The target is an HNH endonuclease from Rhodospirillales.

Target sequence: MPVRTQPATLGPCPICGRPLIEGPSIDRHHWIPRSKGGSGWSTLHRICHKKIHSLFSEDTLAKEFSSAEALLAHPDIQTFVKWVRKQPPELIGRHAKPNRRRG

Starting minibinder: MRVIAYPSPGDWDEVSLEEFKREFKMYGEAGLELEVDEEKGIYSVYDPELDEILGLDRNDPKYPKRYEIIQ

Computed backbone of the complex, before any changes:
């Protein structure tokens, strides 16, 4: 039985769990920002990375949310993940559509 | 010459010129909006539909440049 050839993956995204696929949908995230002295990073989906920085300042990320586990405990992150996990793993803006249930 | 990438506000890594060229081209081919200020050496990558979903404003002075070429 032929199945779709799986694209090369870099493992699951620590935030949303969808596969990280080399290309425009991924980016680097420093768990402690460079401006706060951090040097370690992981690959995330760009949308997950953008969401995190839309919610929290660099100071807050360094003090309270320097791990995926800490972020995933936050209710706004949980709400976002419930939505994003249903999106294609290579999602960029061209594929995103607003939820129409609210108007 | 150095190329600095800024994946997010307050974050950066130095990248090779070849990595920068490949990534910037990749973003454009994917349909993301590119902006180049050659005078300042600033290269920007916008995803306006995603920014709208997330409530982000590309005109905010804190919106990060994506790459900077430092001579």
């Amino acid at each position: 039985m032929p199945v779709r050839t799986q694209p090369a993956t870099l493992g699951p995204c620590p935030i949303c769990g969808r596969p990280l696929i080399e290309g425009p949908s991924i980016d680097r995230h420093h768990w402690i920002p460079r401006s706060k002295g951090g040097s370690g990073w992981s690959t995330l989906h760009r949308i997950c990375h953008k969401k995190i920085h839309s919610l929290f300042s660099e100071d807050t990320l360094a003090k309270e949310f320097s791990s995926a586990e800490a972020l995933l405990a936050h209710p706004d992150i949980q709400t976002f993940v419930k939505w994003v996990r249903k999106q294609p793993p290579e999602l960029i803006g061209r594929h995103a559509k607003p939820n129409r249930r609210r108007g | 010459m150095r190329v600095i990438a800024y994946p997010s506000p307050g974050d950066w890594d130095e990248v090779s010129l070849e990595e920068f060229k490949r990534e910037f081209k990749m973003y454009g081919e994917a349909g993301l909006e590119l902006e180049v200020d050659e005078e300042k050496g600033i290269y920007s990558v916008y995803d306006p539909e995603l920014d709208e979903i997330l409530g982000l404003d590309r005109n905010d002075p804190k919106y990060p440049k994506r790459y900077e070429i430092i001579q």

All structures and outcomes here come from computation, not from measurements of binding.

## Variant 1

What does Y27I/L50F do to the starting design, the first template?

Prediction: It is a far poorer predicted binder, with no reliable pose. In the template, binder Tyr27 rests on target Pro24 and binder Leu50 on target Ile47. Shrinking one side chain and enlarging the other may spoil these hydrophobic fits.

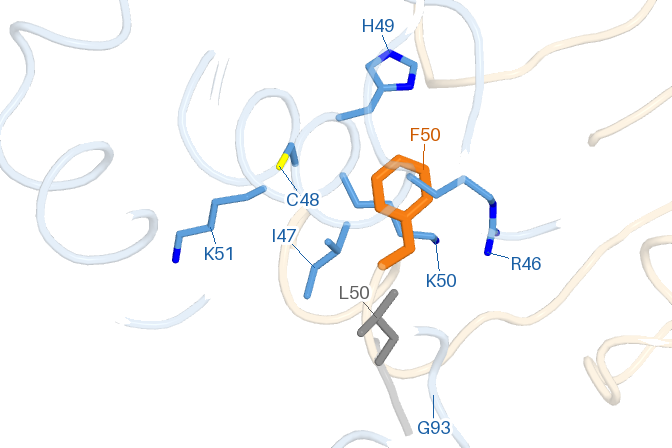
L50F on the template's pose near target Ile47 and Lys50, with the old side chain gray, the new orange and target residues blue. Dashes in these pictures mark polar contacts in a single prediction; a bond that most other predictions lack is treated as absent in the text.

## Variant 2

How does Y63L/R66N compare?

Prediction: It falls far behind, and its placement is uncertain. Binder Tyr63 hydrogen-bonds to target Lys50, and binder Arg66 forms a salt bridge with target Asp27. Leucine lacks the hydroxyl and asparagine the charge, though these losses alone may not explain the drop.

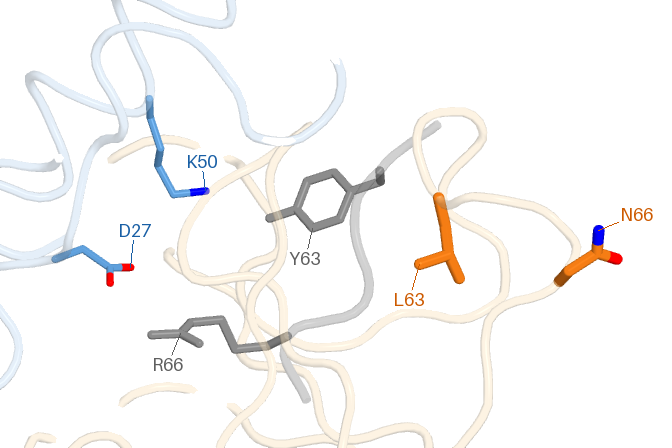
Y63L/R66N on the template's pose, with target Asp27 and Lys50.

## Variant 3

What follows from P7Y/P9D/W12P/R66K?

Prediction: It comes out about level. Binder Tyr7 lies against target Asp27, Arg28 and His30, where proline made little contact, and binder Asp9 still meets target His53. Binder Pro12 keeps the backbone hydrogen bond to target Arg34 but loses tryptophan's packing, while binder Lys66 has no steady partner. Gains and losses may cancel.

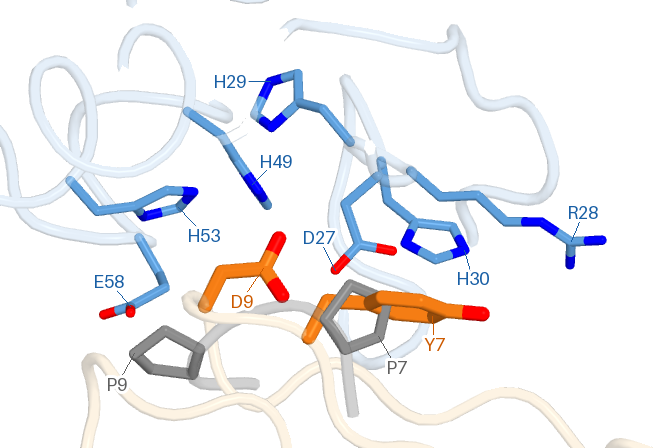
P7Y/P9D beside target Asp27, Arg28, His30 and His53.

## Variant 4

Where does G10H/L54P land?

Prediction: It is a poorer predicted binder, and the pose shifts. Binder His10 trades glycine's backbone bond with target Ser35 for bonds to target Arg34 and Glu58. Binder Pro54 reaches target Lys51 and Trp83 but gives up leucine's packing on Ile47 and Lys50. Proline may distort the binder's second helix, where Glu49 and Leu50 also lose contacts.

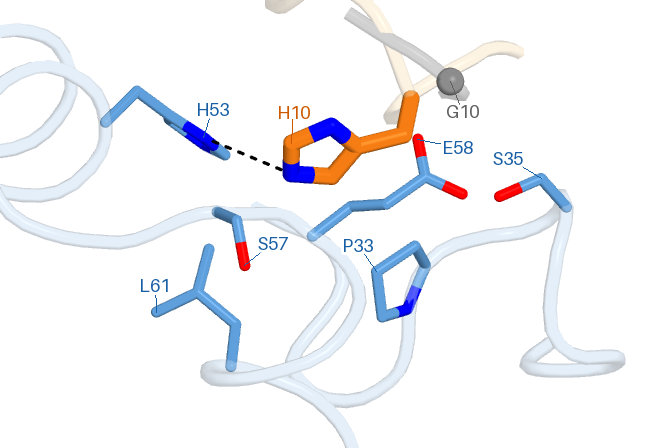
G10H near target Ser35 and Glu58.

## Variant 5

What about W12Y/E49Y?

Prediction: Little changes in the ranking. Binder Tyr12 keeps tryptophan's contacts with target Arg34 but loses Ser35. Binder Tyr49 touches target Leu91 as well as the Gly93 that glutamate met, for no net benefit.

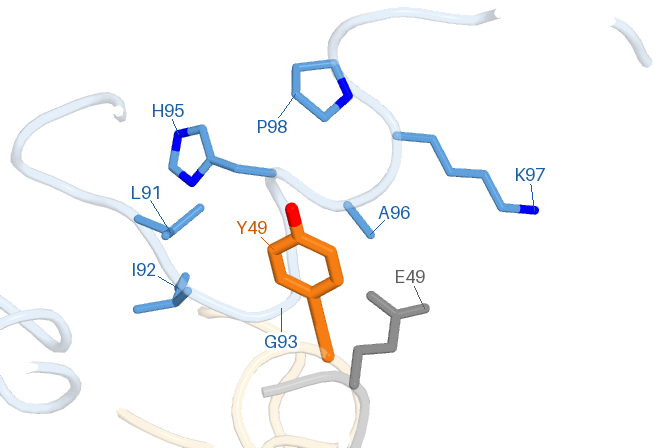
E49Y beside target Leu91 and Gly93.

## Variant 6

How does P7E/A30E/L32F/D47E fare?

Prediction: It roughly matches the template. Binder Glu30 and Glu47 add salt bridges to target Arg94 and Lys50, respectively, and binder Phe32 packs against target Pro24 and Ile92. However, binder Glu7 sits near the like-charged target Asp27, which may offset these additions.

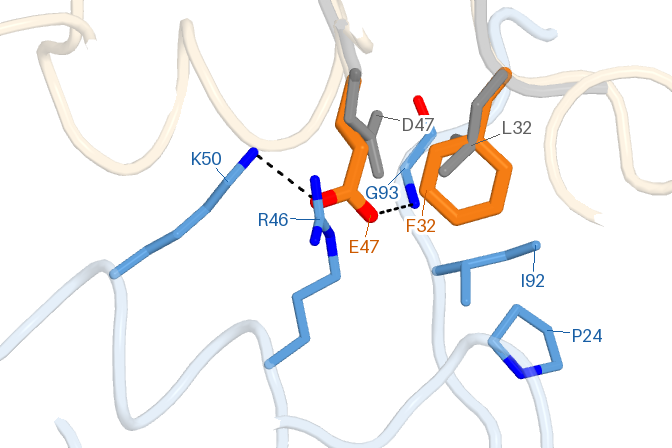
D47E/L32F with target Pro24, Arg46, Lys50 and Ile92.

## Variant 7

What is the effect of G31M/D51S?

Prediction: The variant comes out far behind, lacking a dependable pose. Serine cannot reproduce binder Asp51's salt bridge to target Lys50. Binder Gly31 only grazes target Arg94, but its loop may need glycine's flexibility. Either mutation could be responsible.

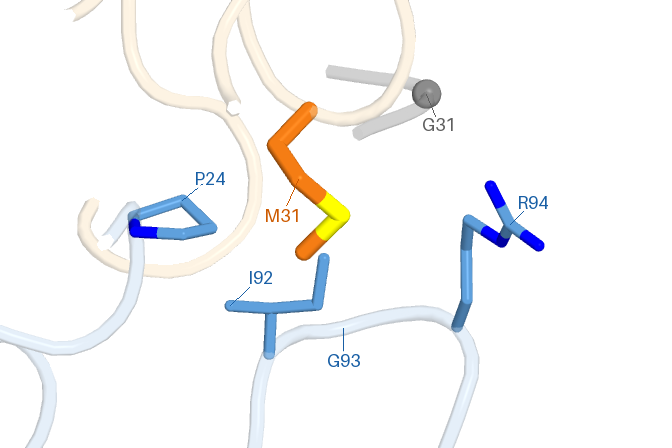
G31M on the template's pose, near target Pro24 and Arg94.

## Variant 8

What happens with A30E/L50P?

Prediction: This is a much poorer predicted binder that finds no settled position. Binder Ala30 touches target Pro24 and Arg94, and glutamate was tolerated there in variant 6. Suspicion therefore falls on binder Pro50, which may disrupt its helix and the packing against target Ile47.

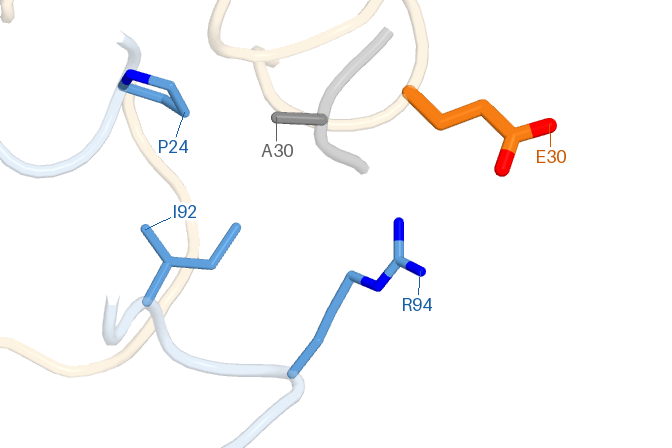
A30E on the template's pose, with target Pro24, Ile92 and Arg94.

## Variant 9

How does S8T/E19P/L54M/R66Y rank?

Prediction: It trails by a wide margin and cannot be placed with confidence. The mutations alter binder Ser8 at target His49 and His53, binder Leu54 at target Ile47, Lys50 and Lys51, and binder Arg66 at target Asp27. Binder Glu19 makes little contact, but proline could damage its helix. No single cause stands out.

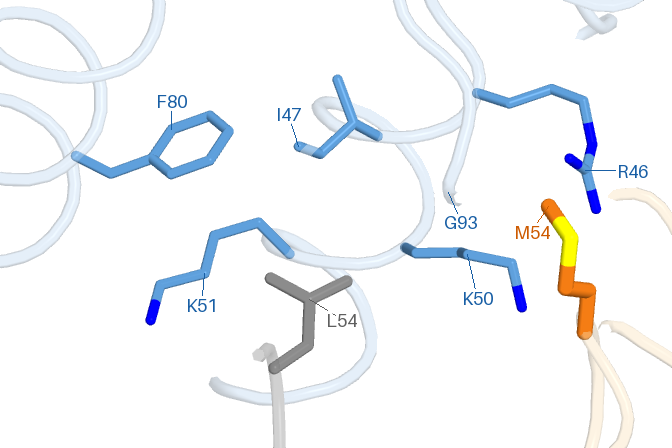
L54M on the template's pose, near target Ile47, Lys50 and Lys51.

## Variant 10

What comes of S8G/G10S/W12K/L32F?

Prediction: It is about even with the template. Binder Gly8 and Lys12 largely let go of target His53 and Arg34, and binder Ser10 exchanges target Ser35 for Glu58. Binder Phe32 may compensate by covering target Pro24, Arg46 and Ile92.

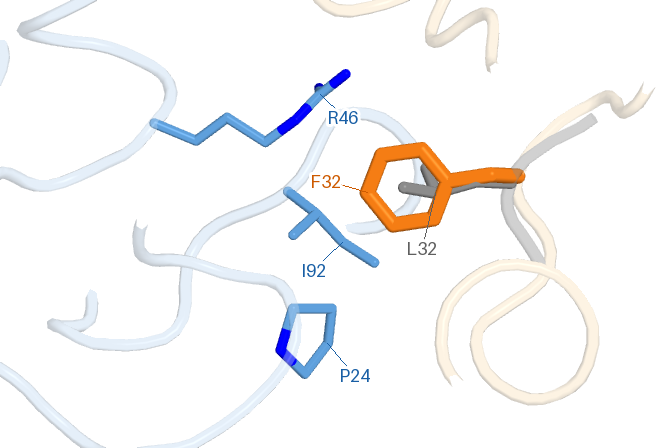
L32F among target Pro24, Arg46 and Ile92.

## Variant 11

Where does D13G/Y27E/G31S/D47T stand?

Prediction: It lands far behind, with no trustworthy pose. The binder loses the charges that pair Asp13 with target Arg28 and Arg34, and Asp47 with target Arg46. It also swaps the ring against target Pro24 for an acid and replaces a loop glycine. Their effects cannot be separated.

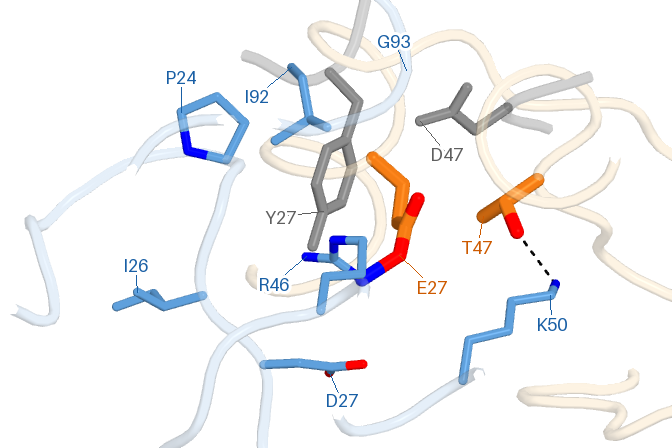
D47T/Y27E near target Pro24, Asp27 and Arg46.

## Variant 12

What does G10Q/A30D/I53L/L56E do?

Prediction: The result is a far poorer predicted binder of uncertain placement. In the template, binder Gly10, Ala30 and Ile53 meet target Ser35, Pro24 and Trp83, respectively. Binder Leu56 scarcely reaches the target, so an acid there might instead disturb the binder's fold.

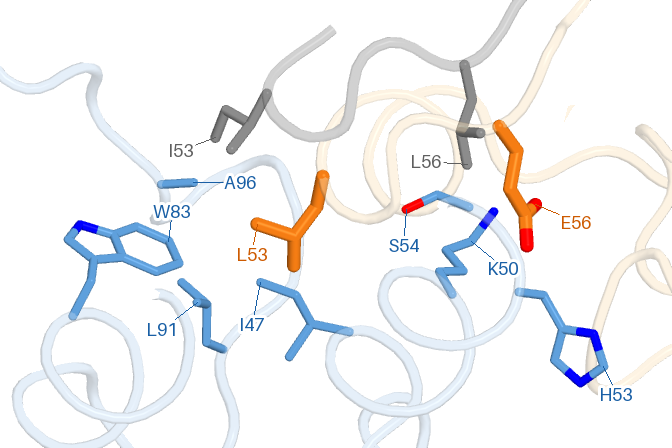
I53L/L56E on the template's pose, with target Lys50, Ser54 and Trp83.

## Variant 13

How does P7Y/D13F compare?

Prediction: It comes out ahead and becomes the template. Binder Tyr7 packs against target Asp27. Binder Phe13 gives up aspartate's salt bridges to lie on target Arg28, His30 and Trp41, flat groups that suit an aromatic ring. Binder Ser8 and Gly10 also gain hydrogen bonds to target Glu58. Added packing may outweigh the lost polar bonds, but neither mutation is tested alone.

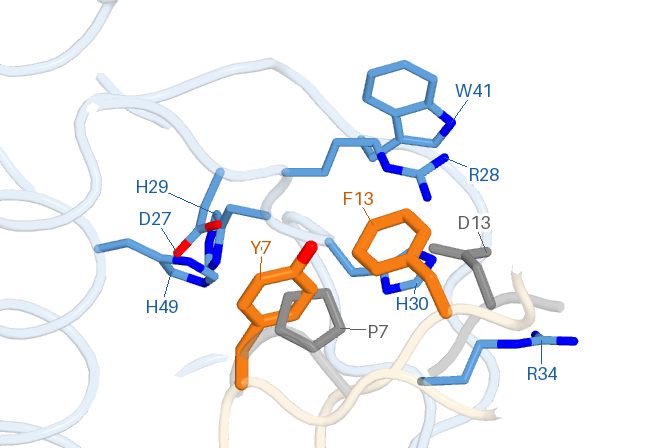
D13F/P7Y beside target Asp27, Arg28, His30 and Trp41.

## Variant 14

What follows from A30R/L50R/I53V/L54Y?

Prediction: It drops far behind the new template and has no clear pose. Binder Arg30 and Arg50 would bring positive charge near target Arg94 and Lys50. Binder Val53 offers target Trp83 less surface, while binder Tyr54 may crowd target Ile47. Repulsion and poor fit are both plausible.

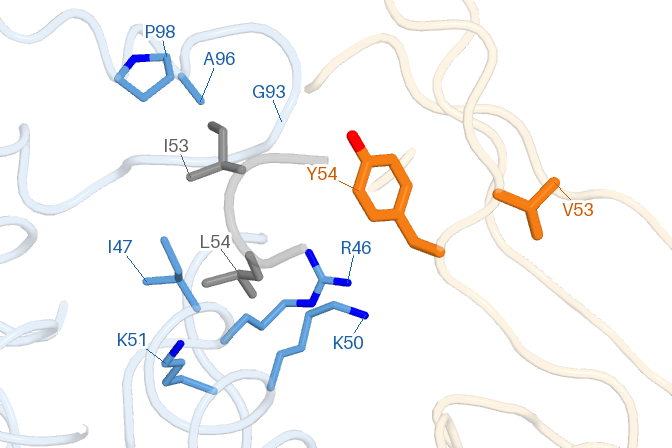
L54Y/I53V on the template's pose, near target Ile47, Lys50 and Lys51.

## Variant 15

What about P9E/F13D/E49V/L50I?

Prediction: It is a better predicted binder, and all four mutations are carried forward. Binder Ile50 keeps target Ile47 and trades Lys50 and Gly93 for the hydrophobic Leu91 and Ile92. Binder Val49 still touches target Gly93, and binder Glu9 hardly engages. Restored binder Asp13 regains its salt bridges to target Arg28 and Arg34, so the earlier gain may not have required phenylalanine. The credit cannot be divided.

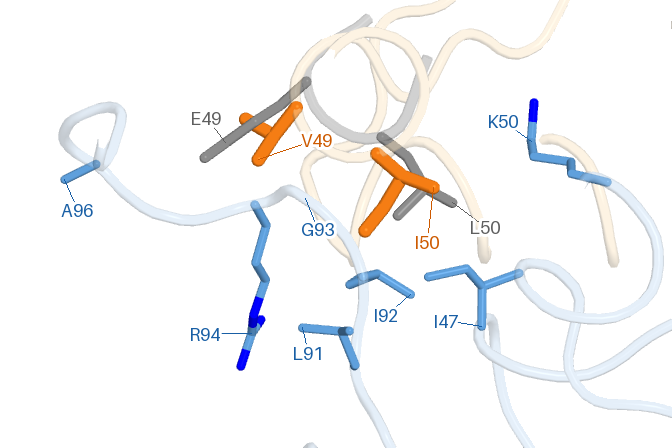
L50I/E49V with target Ile47, Leu91, Ile92 and Gly93.

## Variant 16

How does S8H/D47T fare?

Prediction: It comes out far behind, without a reliable pose. Binder Ser8 fits against target His53 and hydrogen-bonds to Glu58, where histidine may be too bulky. Binder Asp47 bonds to the backbone of target Gly93, which threonine may not reach. D47T also features in variant 11, but is never isolated.

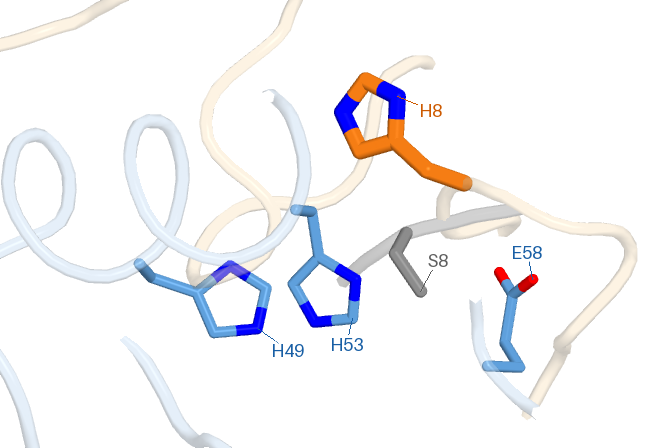
S8H on the template's pose, with target His49, His53 and Glu58.

## What the target wants

The best design is variant 15, a far better predicted binder than the start, with a confidently modelled interface and the net mutations P7Y/P9E/E49V/L50I.

Final sequence: MRVIAYYSEGDWDEVSLEEFKREFKMYGEAGLELEVDEEKGIYSVYDPVIDEILGLDRNDPKYPKRYEIIQ

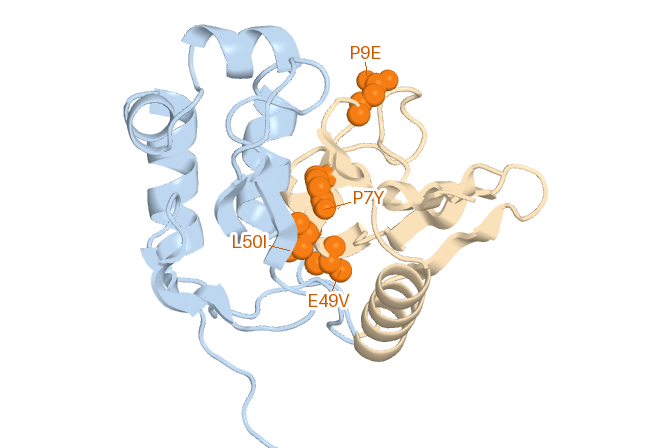
The final complex, with the target pale blue, the binder pale orange and the changed side chains as orange spheres.

The predictions favor an aliphatic face on the binder's second helix: Ile50 against target Ile47, Leu91 and Ile92, Ile53 against Trp83, and Leu54 against Ile47, Lys50 and Lys51. Binder Met26 and Tyr27 cover target Pro24, and binder Tyr7 lies across target Asp27, Arg28 and His30.

Around this packing, they favor acids at binder positions 47 and 51, facing the target's Gly93 backbone and Lys50, and a small residue at 8. Binder Asp11 hydrogen-bonds to target His30, while position 13 accepts either aspartate or phenylalanine beside target Arg28. Binder Tyr63 and Arg66 pair with target Lys50 and Asp27, though each contact is lost in some variants without a net penalty. Positions 9, 12 and 49 tolerate varied side chains.

They argue against helix prolines, phenylalanine or arginine at binder position 50, threonine at 47, and replacing binder Tyr27, Gly31 or Leu54. Each warning rests on mutations made in combination.